Designing a minibinder against a rubrerythrin domain protein

The chemical problem at this site was a mixed surface. Aliphatic and aromatic side chains lay among hydroxyls and charges, mostly on helices, so a binder had to cover oily patches without stranding the polar groups beside them. The target was a rubrerythrin diiron-binding domain-containing protein from a candidate division WOR-3 bacterium, possibly just one domain of it. All structures and outcomes here were computed, and none was confirmed by experiment.

Target sequence: MTTDSEILAGLRDAILTEHTGSSFYTIAAENTEDPKGREVFRMLAAEEDLHQRYLKKQYALIAGGRDPDPLAVSDTAALLEGDSPVFSTGIRDRIADAHREMTVLSVGLQLELNTISRYRELAERAGRPGLREFYDQLRTWEEGHARALERQSRLLREAYWDAAGFAPF

Starting binder, 65 residues with two helices: PSPTTRPFLRGAISIYAMFLRQIPRMREARRRARGDDDDDDDDEADARLTRQISALFLGQIRALL

Predicted complex (target, then binder):
């Protein structure tokens, strides 16, 4: 049986996980010269801040002896896949930026995959159906982030490949 | 590192150094904005961030060597 103390420890771990994501994307946005790339990272940072707010609300509810509150899933991947911003593909004027941007995207993707795995574990240990559903909703949201990063990485890599005449990765 | 991967290695090292500089600056800015002088939860979060980012960047740098 999962105790309230164990549930609160799990929520605190989730809050710390989202702190990492928010900080990563904020720093990435502030250090990306391409305006479209900055917008991608700022949108992701805002989503991670929203996740932290939901987690802190759940923490307060459970600490106060109340039931978990499921949330509606926001699909950032659909927003970022449609007419959403994408990194600029004019590679020749910004080769050094492209190398760095591809690195940041690769690290961001790994961070998202780690977060997805963590939410899967938290859902398995949640001990309450409402909390399990809450963690599953956040996991699905982070899977959208991973798809968005994969799309951005693929588009930038393909533009680099066309300009350079080879695929470095 | 080969000539085709060397720029990515240099880029990865540059980005890693940039993140290491920016994490403590962001922590200090948050501390000043809140006006508090001691928050163990923030320290734990920043240490976790530093460890996780270092592991991921170093992993990518090693893969490019």
């Amino acid at each position: 049986m999962t105790t309230d103390s164990e549930i609160l420890a799990g929520l605190r771990d989730a809050i710390l996980t989202e702190h990492t994501g928010s900080s990563f994307y904020t720093i990435a946005a502030e250090n990306t010269e391409d305006p479209k790339g900055r917008e991608v990272f700022r949108m992701l940072a805002a989503e991670e801040d929203l996740h932290q707010r939901y987690l802190k609300k759940q923490y307060a509810l459970i600490a106060g002896g109340r039931d978990p509150d499921p949330l509606a899933v926001s699909d950032t991947a659909a927003l970022l896949e449609g007419d959403s911003p994408v990194f600029s593909t004019g590679i020749r004027d910004r080769i050094a930026d492209a190398h760095r941007e591809m690195t940041v995207l690769s690290v961001g993707l790994q961070l998202e995959l780690n977060t997805i795995s963590r939410y899967r574990e938290l859902a398995e240990r949640a001990g309450r159906p409402g909390l399990r559903e809450f963690y599953d909703q956040l996991r699905t949201w982070e899977e959208g982030h991973a798809r968005a990063l994969e799309r951005q990485s693929r588009l930038l890599r393909e533009a680099y490949w066309d300009a350079a005449g080879f695929a470095p990765f | 590192p080969s000539p085709t991967t060397r720029p990515f290695l240099r880029g990865a090292i540059s980005i890693y150094a940039m993140f290491l500089r920016q994490i403590p600056r962001m922590r200090e800015a948050r501390r000043r904005a809140r006006g508090d002088d001691d928050d163990d939860d923030d320290d734990e979060a920043d240490a976790r961030l530093t460890r996780q980012i270092s592991a991921l960047f170093l992993g990518q740098i090693r893969a490019l060597l």

Every change was made in the binder, and each variant was compared with the parent sequence, meaning the best design up to that point.

Variant 1 was Q22D+L58P. In the binder's first helix, Gln22 lay against target Ile27, while Leu58, in the second helix, had no lasting target contact. Predicted binding was reduced, and the pair was dropped. Asp22 kept Ile27 and hydrogen-bonded to target Asn31, but brought its negative charge close to target Glu30. That repulsion may have hurt, as may a proline, which cannot donate a helix's backbone hydrogen bond.

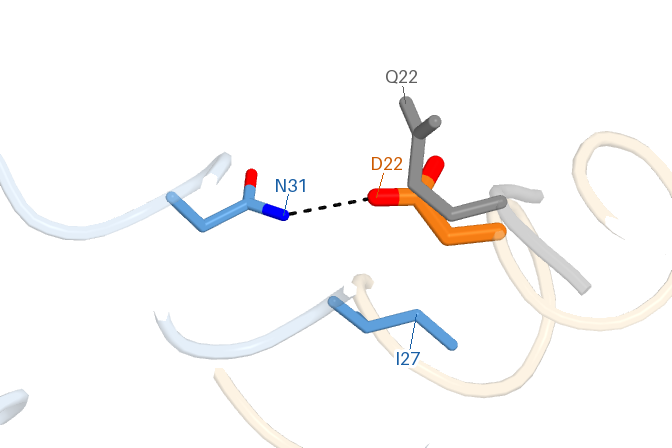
Q22D is shown near target Ile27 and Asn31, with the old side chain gray, the new one orange and target residues blue, as in all close-ups. The close-ups each come from a single predicted structure, whose polar contacts are dashed; the description keeps to bonds found in a majority of the models.

Variant 2, M18I+M26L, replaced two methionines in the first helix. Met18 had touched target Ile27 and Asn31, and Met26 target Ser23 and Ile27. Predicted binding improved, and this became the parent sequence. Ile18 kept only Asn31, whereas Leu26 added target Thr26 to its neighbours, and binder Arg30 gained a hydrogen bond to target Ser22. Branched side chains are less flexible than methionine and may have settled here at less cost, though neither change was tested alone.

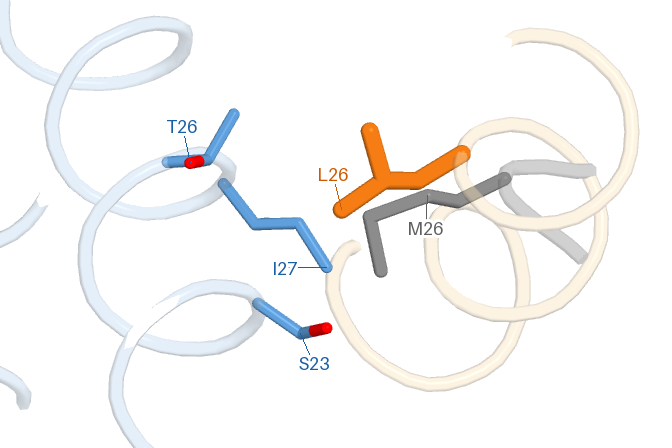
M26L is shown with target Ser23, Thr26 and Ile27.

Variant 3 was F8A+Q22W. Binder Phe8, early in the first helix, nestled among target His99, Met102, Tyr160, Pro168 and Phe169, and Gln22 rested on target Ile27. Predicted binding was essentially unchanged, so the parent stayed. Ala8 retained only His99, while Trp22 spread across target Ile27, Glu30 and Asn31, hydrogen-bonding to the last. Either the new ring compensated for the lost one, or Phe8 mattered less than its surroundings suggested.

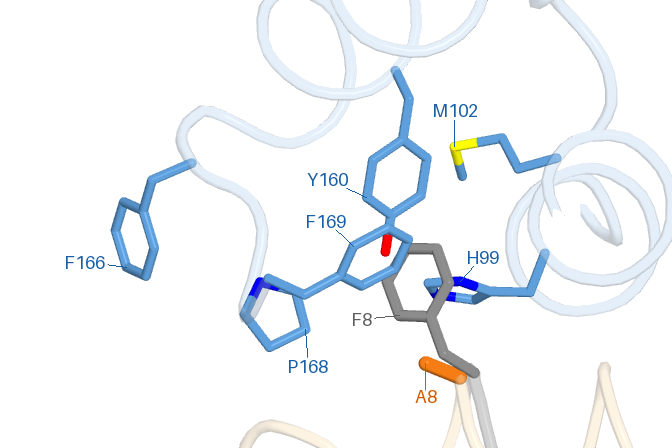
F8A is shown with target His99, Met102, Tyr160, Phe166, Pro168 and Phe169.

Variant 4, E44D+R48A, shortened two side chains in the second helix. Glu44 touched target Leu16, and Arg48 formed a salt bridge with target Asp13 and hydrogen bonds to its backbone and to Thr17. By the model, the variant was about as likely to bind as its parent, which was retained. Neither new residue held a target contact, although binder Gln52 gained a hydrogen bond to target Thr20. The salt bridge apparently contributed little overall, perhaps because water competes well for such groups.

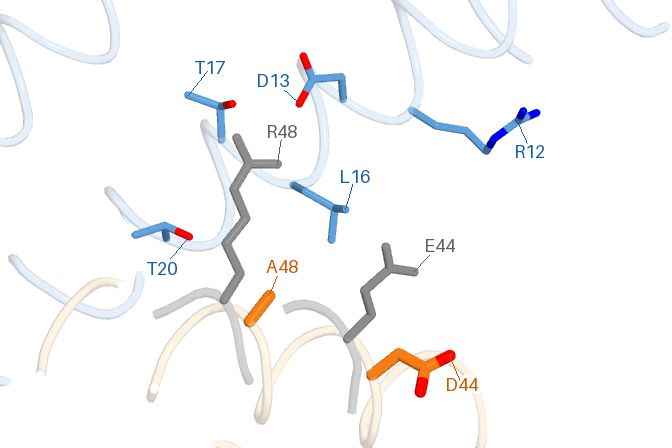
R48A and E44D are shown with target Arg12, Asp13, Leu16, Thr17 and Thr20.

Variant 5 was F8Y+R48F. It added a hydroxyl to the ring lying between target His99 and Phe169, and removed the arginine bonded to target Asp13 and Thr17. Predicted binding stayed about level, and neither change was kept. Tyr8 preserved the phenylalanine's contacts, and Phe48 leaned on target Leu16. The site seemed to have room for the hydroxyl, and again the salt bridge looked dispensable.

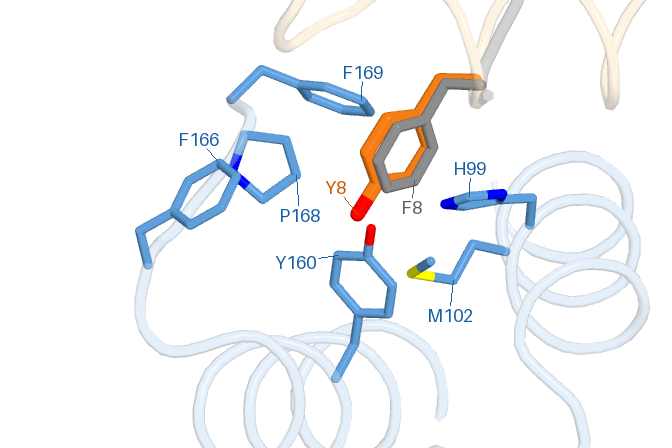
F8Y is shown among target His99, Met102, Tyr160, Phe166, Pro168 and Phe169.

Variant 6, P7D+I15S, put polar residues into the first helix, where Pro7 touched target His99 and Ile15 covered target Arg100, Thr103 and Val104. The model left predicted binding roughly unchanged, and the parent stood. Asp7 stayed against His99, Ser15 hydrogen-bonded to the backbone of Arg100, and binder Phe19 now reached Val104. The new bond and the neighbouring ring may have made up for the lost isoleucine.

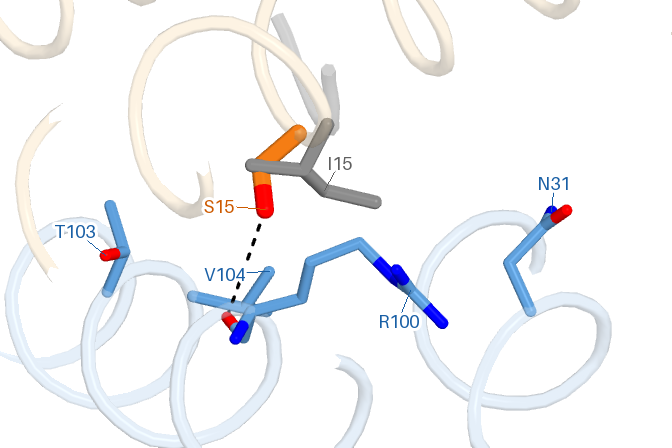
I15S is shown with target Asn31, Arg100, Thr103 and Val104.

Variant 7 was F8Y+L26F. Phe8 sat in its pocket beside target Tyr160 and Pro168, and Leu26 lay across target Ser23, Thr26 and Ile27. This design was much less likely to bind, by the model, and was discarded. Phe26 lost Ser23, and Tyr8 lost Tyr160 and Pro168. Because Tyr8 had been tolerated in variant 5, the likelier cause was Phe26, whose rigid ring may have fitted poorly against the target helix.

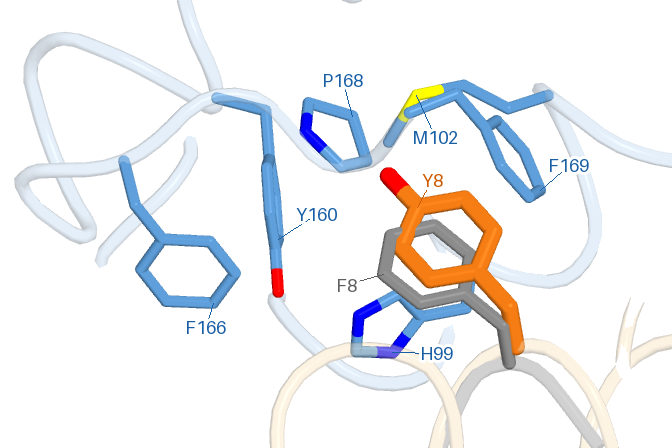
This variant's F8Y is shown with target His99, Met102, Tyr160, Phe166, Pro168 and Phe169.

Variant 8, I15R+Q52Y, enlarged one residue in each helix. Ile15 had faced target Arg100, Thr103 and Val104, and Gln52 had met target Leu111. Predicted binding was sharply reduced, and the parent was kept. The model could not place the binder reliably, so no new contacts could be read. A long cation beside target Arg100 was a plausible problem, but crowding by Tyr52 could not be excluded.

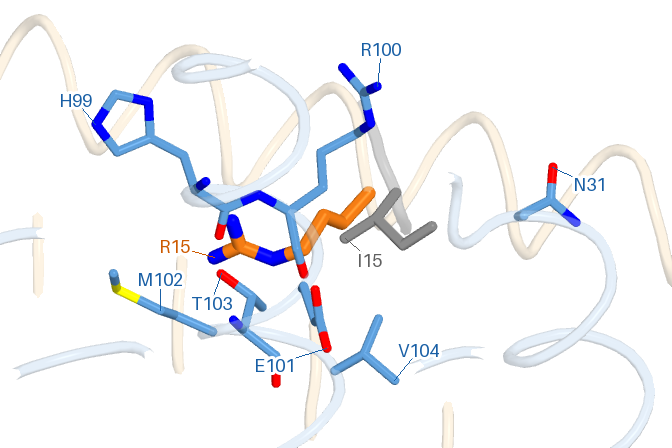
I15R is laid onto the parent's pose, near target Asn31 and the stretch from His99 to Val104.

Variant 9 was P7A+D42F. Pro7 rested against target His99, and Asp42, in the second helix, only grazed target His19. The pair reduced predicted binding and was set aside. Ala7 hardly reached His99, while Phe42 settled against His19 and binder Arg25 formed a salt bridge with target Glu30. With gains outweighing the apparent losses, the contacts did not explain the result.

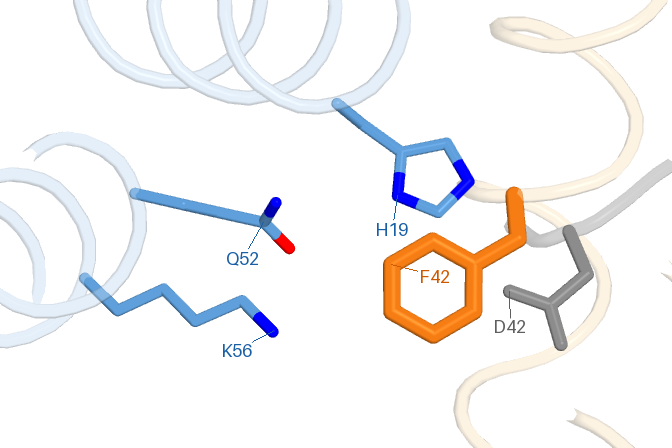
D42F is shown with the target's His19, Gln52 and Lys56.

Variant 10, I53A+F57K, altered the hydrophobic face of the second helix, where Ile53 met target Phe24 and Phe57 met target Thr103 and Val107. By the model, binding became far less likely, and the variant was rejected. No dependable complex emerged. Shrinking one side chain and charging the next probably removed much of the oily surface that matched this patch.

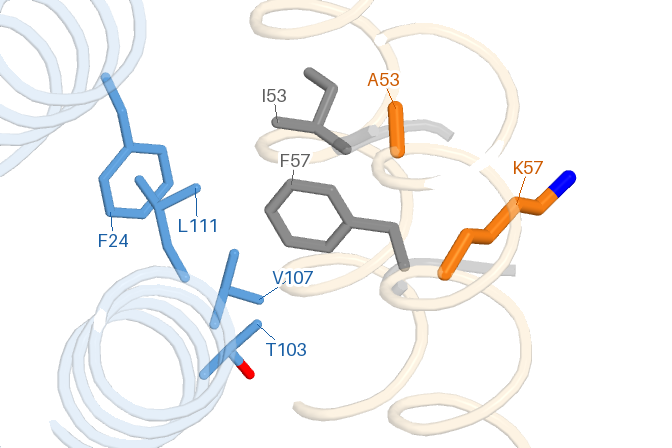
F57K and I53A are shown with target Phe24, Thr103, Val107 and Leu111.

Variant 11 was P7I+R48K, replacing the proline next to target His99 and the arginine bonded to target Asp13 and Thr17. Predicted binding was reduced, so the parent remained. Ile7 still touched His99, and Lys48 kept the salt bridge and touched target Leu16 but lost the hydrogen bonds. Since alanine and phenylalanine had been tolerated at 48, suspicion fell more on Ile7, although its contacts offered no explanation.

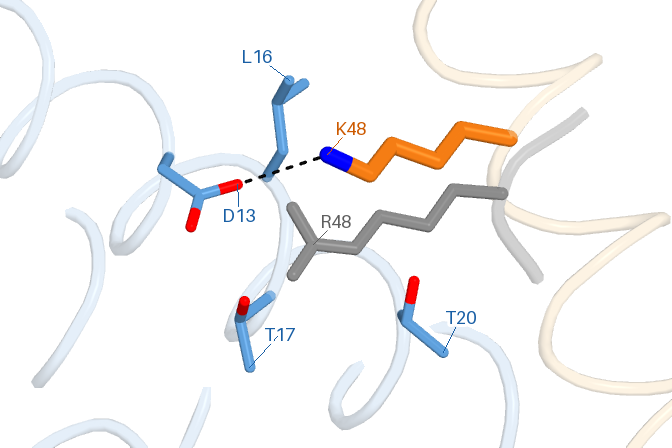
R48K is shown with target Asp13, Leu16, Thr17 and Thr20.

Variant 12, I15V+F57Y, trimmed a carbon from the side chain facing target Arg100, Thr103 and Val104, and added a hydroxyl to the ring against target Thr103 and Val107. A large reduction in predicted binding followed, and both changes were dropped. Val15 kept the isoleucine's contacts, but Tyr57 had no stable partner, and binder Phe8 lost target Pro168 and Phe169. The hydroxyl was the likelier culprit, since burying it without a hydrogen bond is costly.

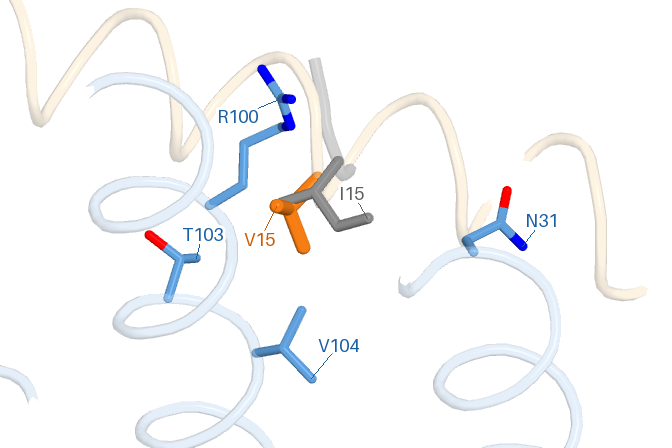
I15V is shown with target Asn31, Arg100, Thr103 and Val104.

Variant 13 was L56R+L64M, both in the second helix. Leu56 lay on target Val107, Gln110 and Leu111, and Leu64 on target Phe169. The model rated it far less likely to bind, and it went no further. Arg56 hydrogen-bonded to target Ser106 but left Leu111, Met64 lost hold of the target, and binder Phe57 lost Thr103 and Val107. A charge on this largely nonpolar patch may have disturbed the neighbouring packing, though Met64 could have shared the blame.

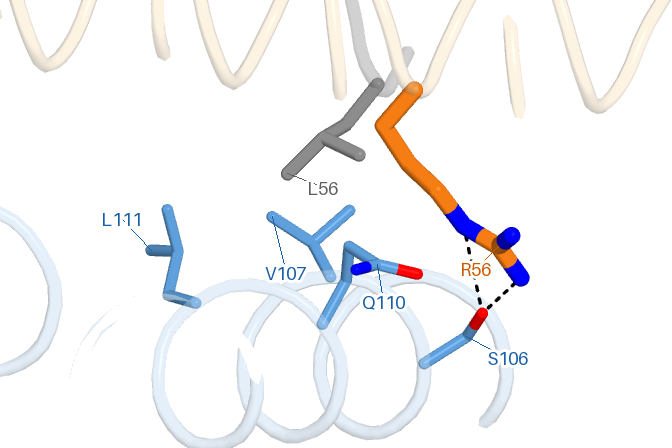
L56R is shown with target Ser106, Val107, Gln110 and Leu111.

Variant 14, I15L+F19I, changed residues a turn apart in the first helix. Ile15 covered target Arg100, Thr103 and Val104, and Phe19 lay against target Phe24, Ile27 and Ala28. Predicted binding was greatly reduced, leaving the parent in place. Leu15 lost Arg100, Ile19 lost Ala28, and binder Phe8 and Phe57 also shed contacts. Both new residues were hydrophobic, so the trouble was probably shape, with isoleucine perhaps too short to replace the ring.

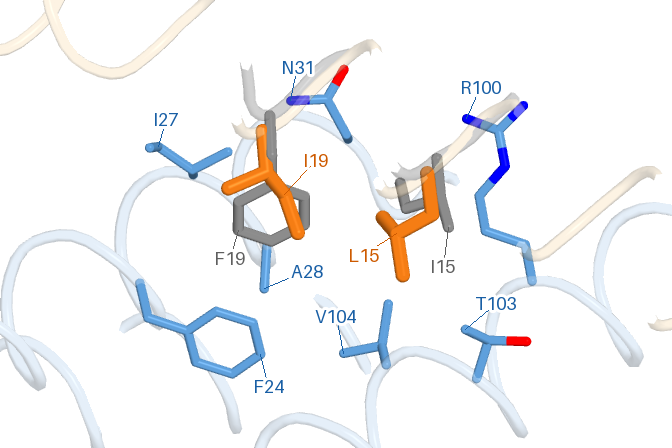
I15L and F19I are shown with target Phe24, Ile27, Ala28, Asn31, Arg100, Thr103 and Val104.

Variant 15 was F19M+F57L. It made aliphatic both the ring against target Phe24, Ile27 and Ala28 and the ring against target Thr103 and Val107. This too was much less likely to bind, by the model, and was not kept. Met19 exchanged Ala28 for Val107, Leu57 made no persistent contact, and binder Tyr16 now touched Thr103 and Val107. Hydrophobicity alone seemed insufficient at one or both positions.

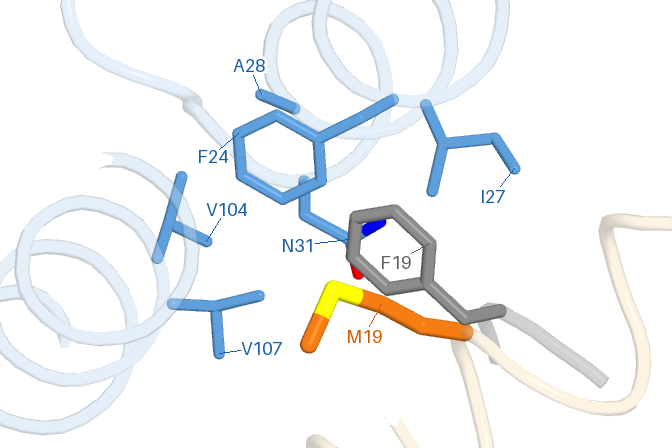
F19M is shown with target Phe24, Ile27, Ala28, Asn31, Val104 and Val107.

Variant 16, T4F+F19E, changed Thr4, which touched target Phe166 from the binder's opening loop, and Phe19, beside target Phe24, Ile27 and Ala28. Predicted binding was severely reduced, and the parent carried on. The binder's position was too uncertain for contacts to be assigned. A carboxylate among nonpolar side chains would lose its water and gain no partner, making Glu19 the more probable cause.

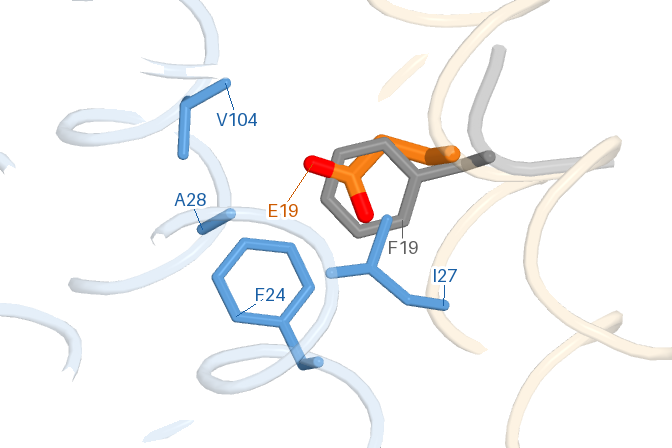
F19E is laid onto the parent's pose, with target Phe24, Ile27, Ala28 and Val104.

Variant 17 was R30T+F57K. Arg30, in the first helix, hydrogen-bonded to target Ser22 and Ser23, while Phe57 covered target Thr103 and Val107. The model judged binding far less likely, and the pair was abandoned. Again it found no trustworthy arrangement of the chains. Lys57, shared with variant 10, might have been enough to cause this, so the cost of losing Arg30 remained unknown.

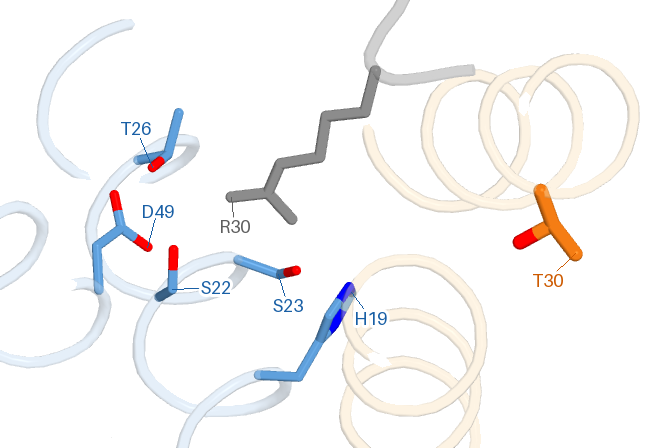
R30T is laid onto the parent's pose, with the target's His19, Ser22, Ser23, Thr26 and Asp49.

Variant 18, G11A+A45I, enlarged a small residue in each helix. Gly11 just brushed target Arg100, and Ala45 touched target His19. Predicted binding was improved, and the variant became the new parent sequence. Ala11 met target His99 and Arg100, and Ile45 spanned target Leu16 and His19. Binder Gln52 moved from target Leu111 to hydrogen-bond with Thr20, and Phe57 traded Thr103 for Phe24. The added carbons probably filled spare room, and alanine also favors a helix more than glycine does, but the credit could not be divided.

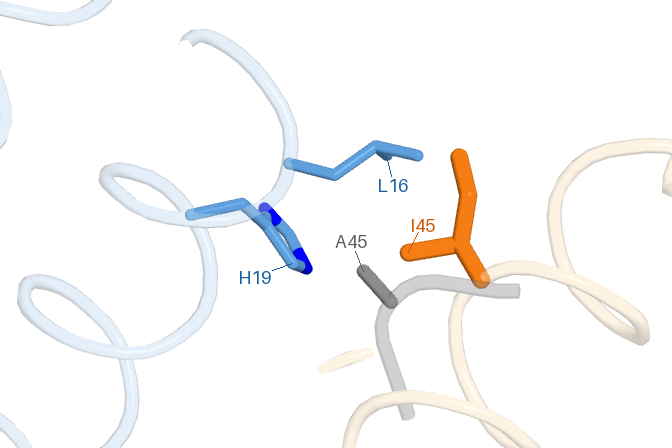
A45I is shown with target Leu16 and His19.

Variant 19 was R30K+L56F. Arg30 lay along target His19 and hydrogen-bonded to Ser22 and Ser23, and Leu56 covered target Val107, Gln110 and Leu111. By the model, this design was less likely to bind, so the parent was retained. Lys30 only skimmed the arginine's partners, and Phe56 gave up Val107 for target Asn114. Lysine may have been unable to bridge the serines, or the ring may have sat less snugly than leucine.

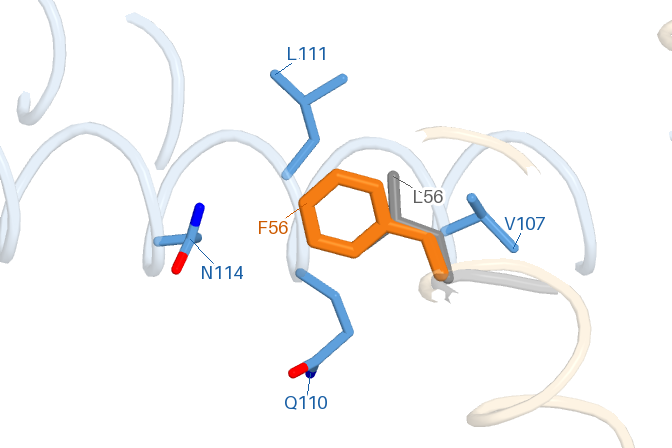
L56F is shown with target Val107, Gln110, Leu111 and Asn114.

The best design overall was variant 18, carrying M18I+M26L+G11A+A45I. Its predicted binding was greatly improved over the start, and the model was confident of its interface.

Final binder: PSPTTRPFLRAAISIYAIFLRQIPRLREARRRARGDDDDDDDDEIDARLTRQISALFLGQIRALL

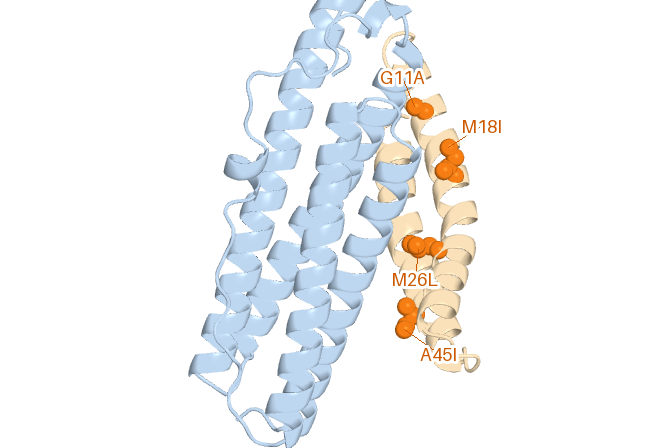
The whole final complex is shown with the target pale blue, the binder pale orange and the side chains that differ from the start as orange spheres.

What did this target want? With changes always paired, the answer was an inference, but the predictions favored a closely fitted hydrophobic core. Binder Phe19 lay against target Phe24, Ile27 and Ala28, Phe57 against target Phe24 and Val107, and Leu56 against target Val107, Gln110 and Leu111, with Ile53 alongside. Every variant that replaced one of these lost predicted binding. Around them, the model favored modest aliphatic side chains: Ala11 by target His99 and Arg100, Ile18 by target Asn31, Leu26 by target Thr26 and Ile27, and Ile45 by target Leu16 and His19.

Binder Arg30 seemed worth keeping for the target's Ser22 and Ser23, while positions 8 and 48 were more forgiving than their contacts implied, and 15 accepted serine as well as isoleucine. The predictions argued against charges at 19, 56 and 57, aliphatic substitutes for Phe19 and Phe57, a hydroxyl at 57 and a ring at 26, and more tentatively against an acid near target Glu30, an arginine near target Arg100 or a new proline within the second helix.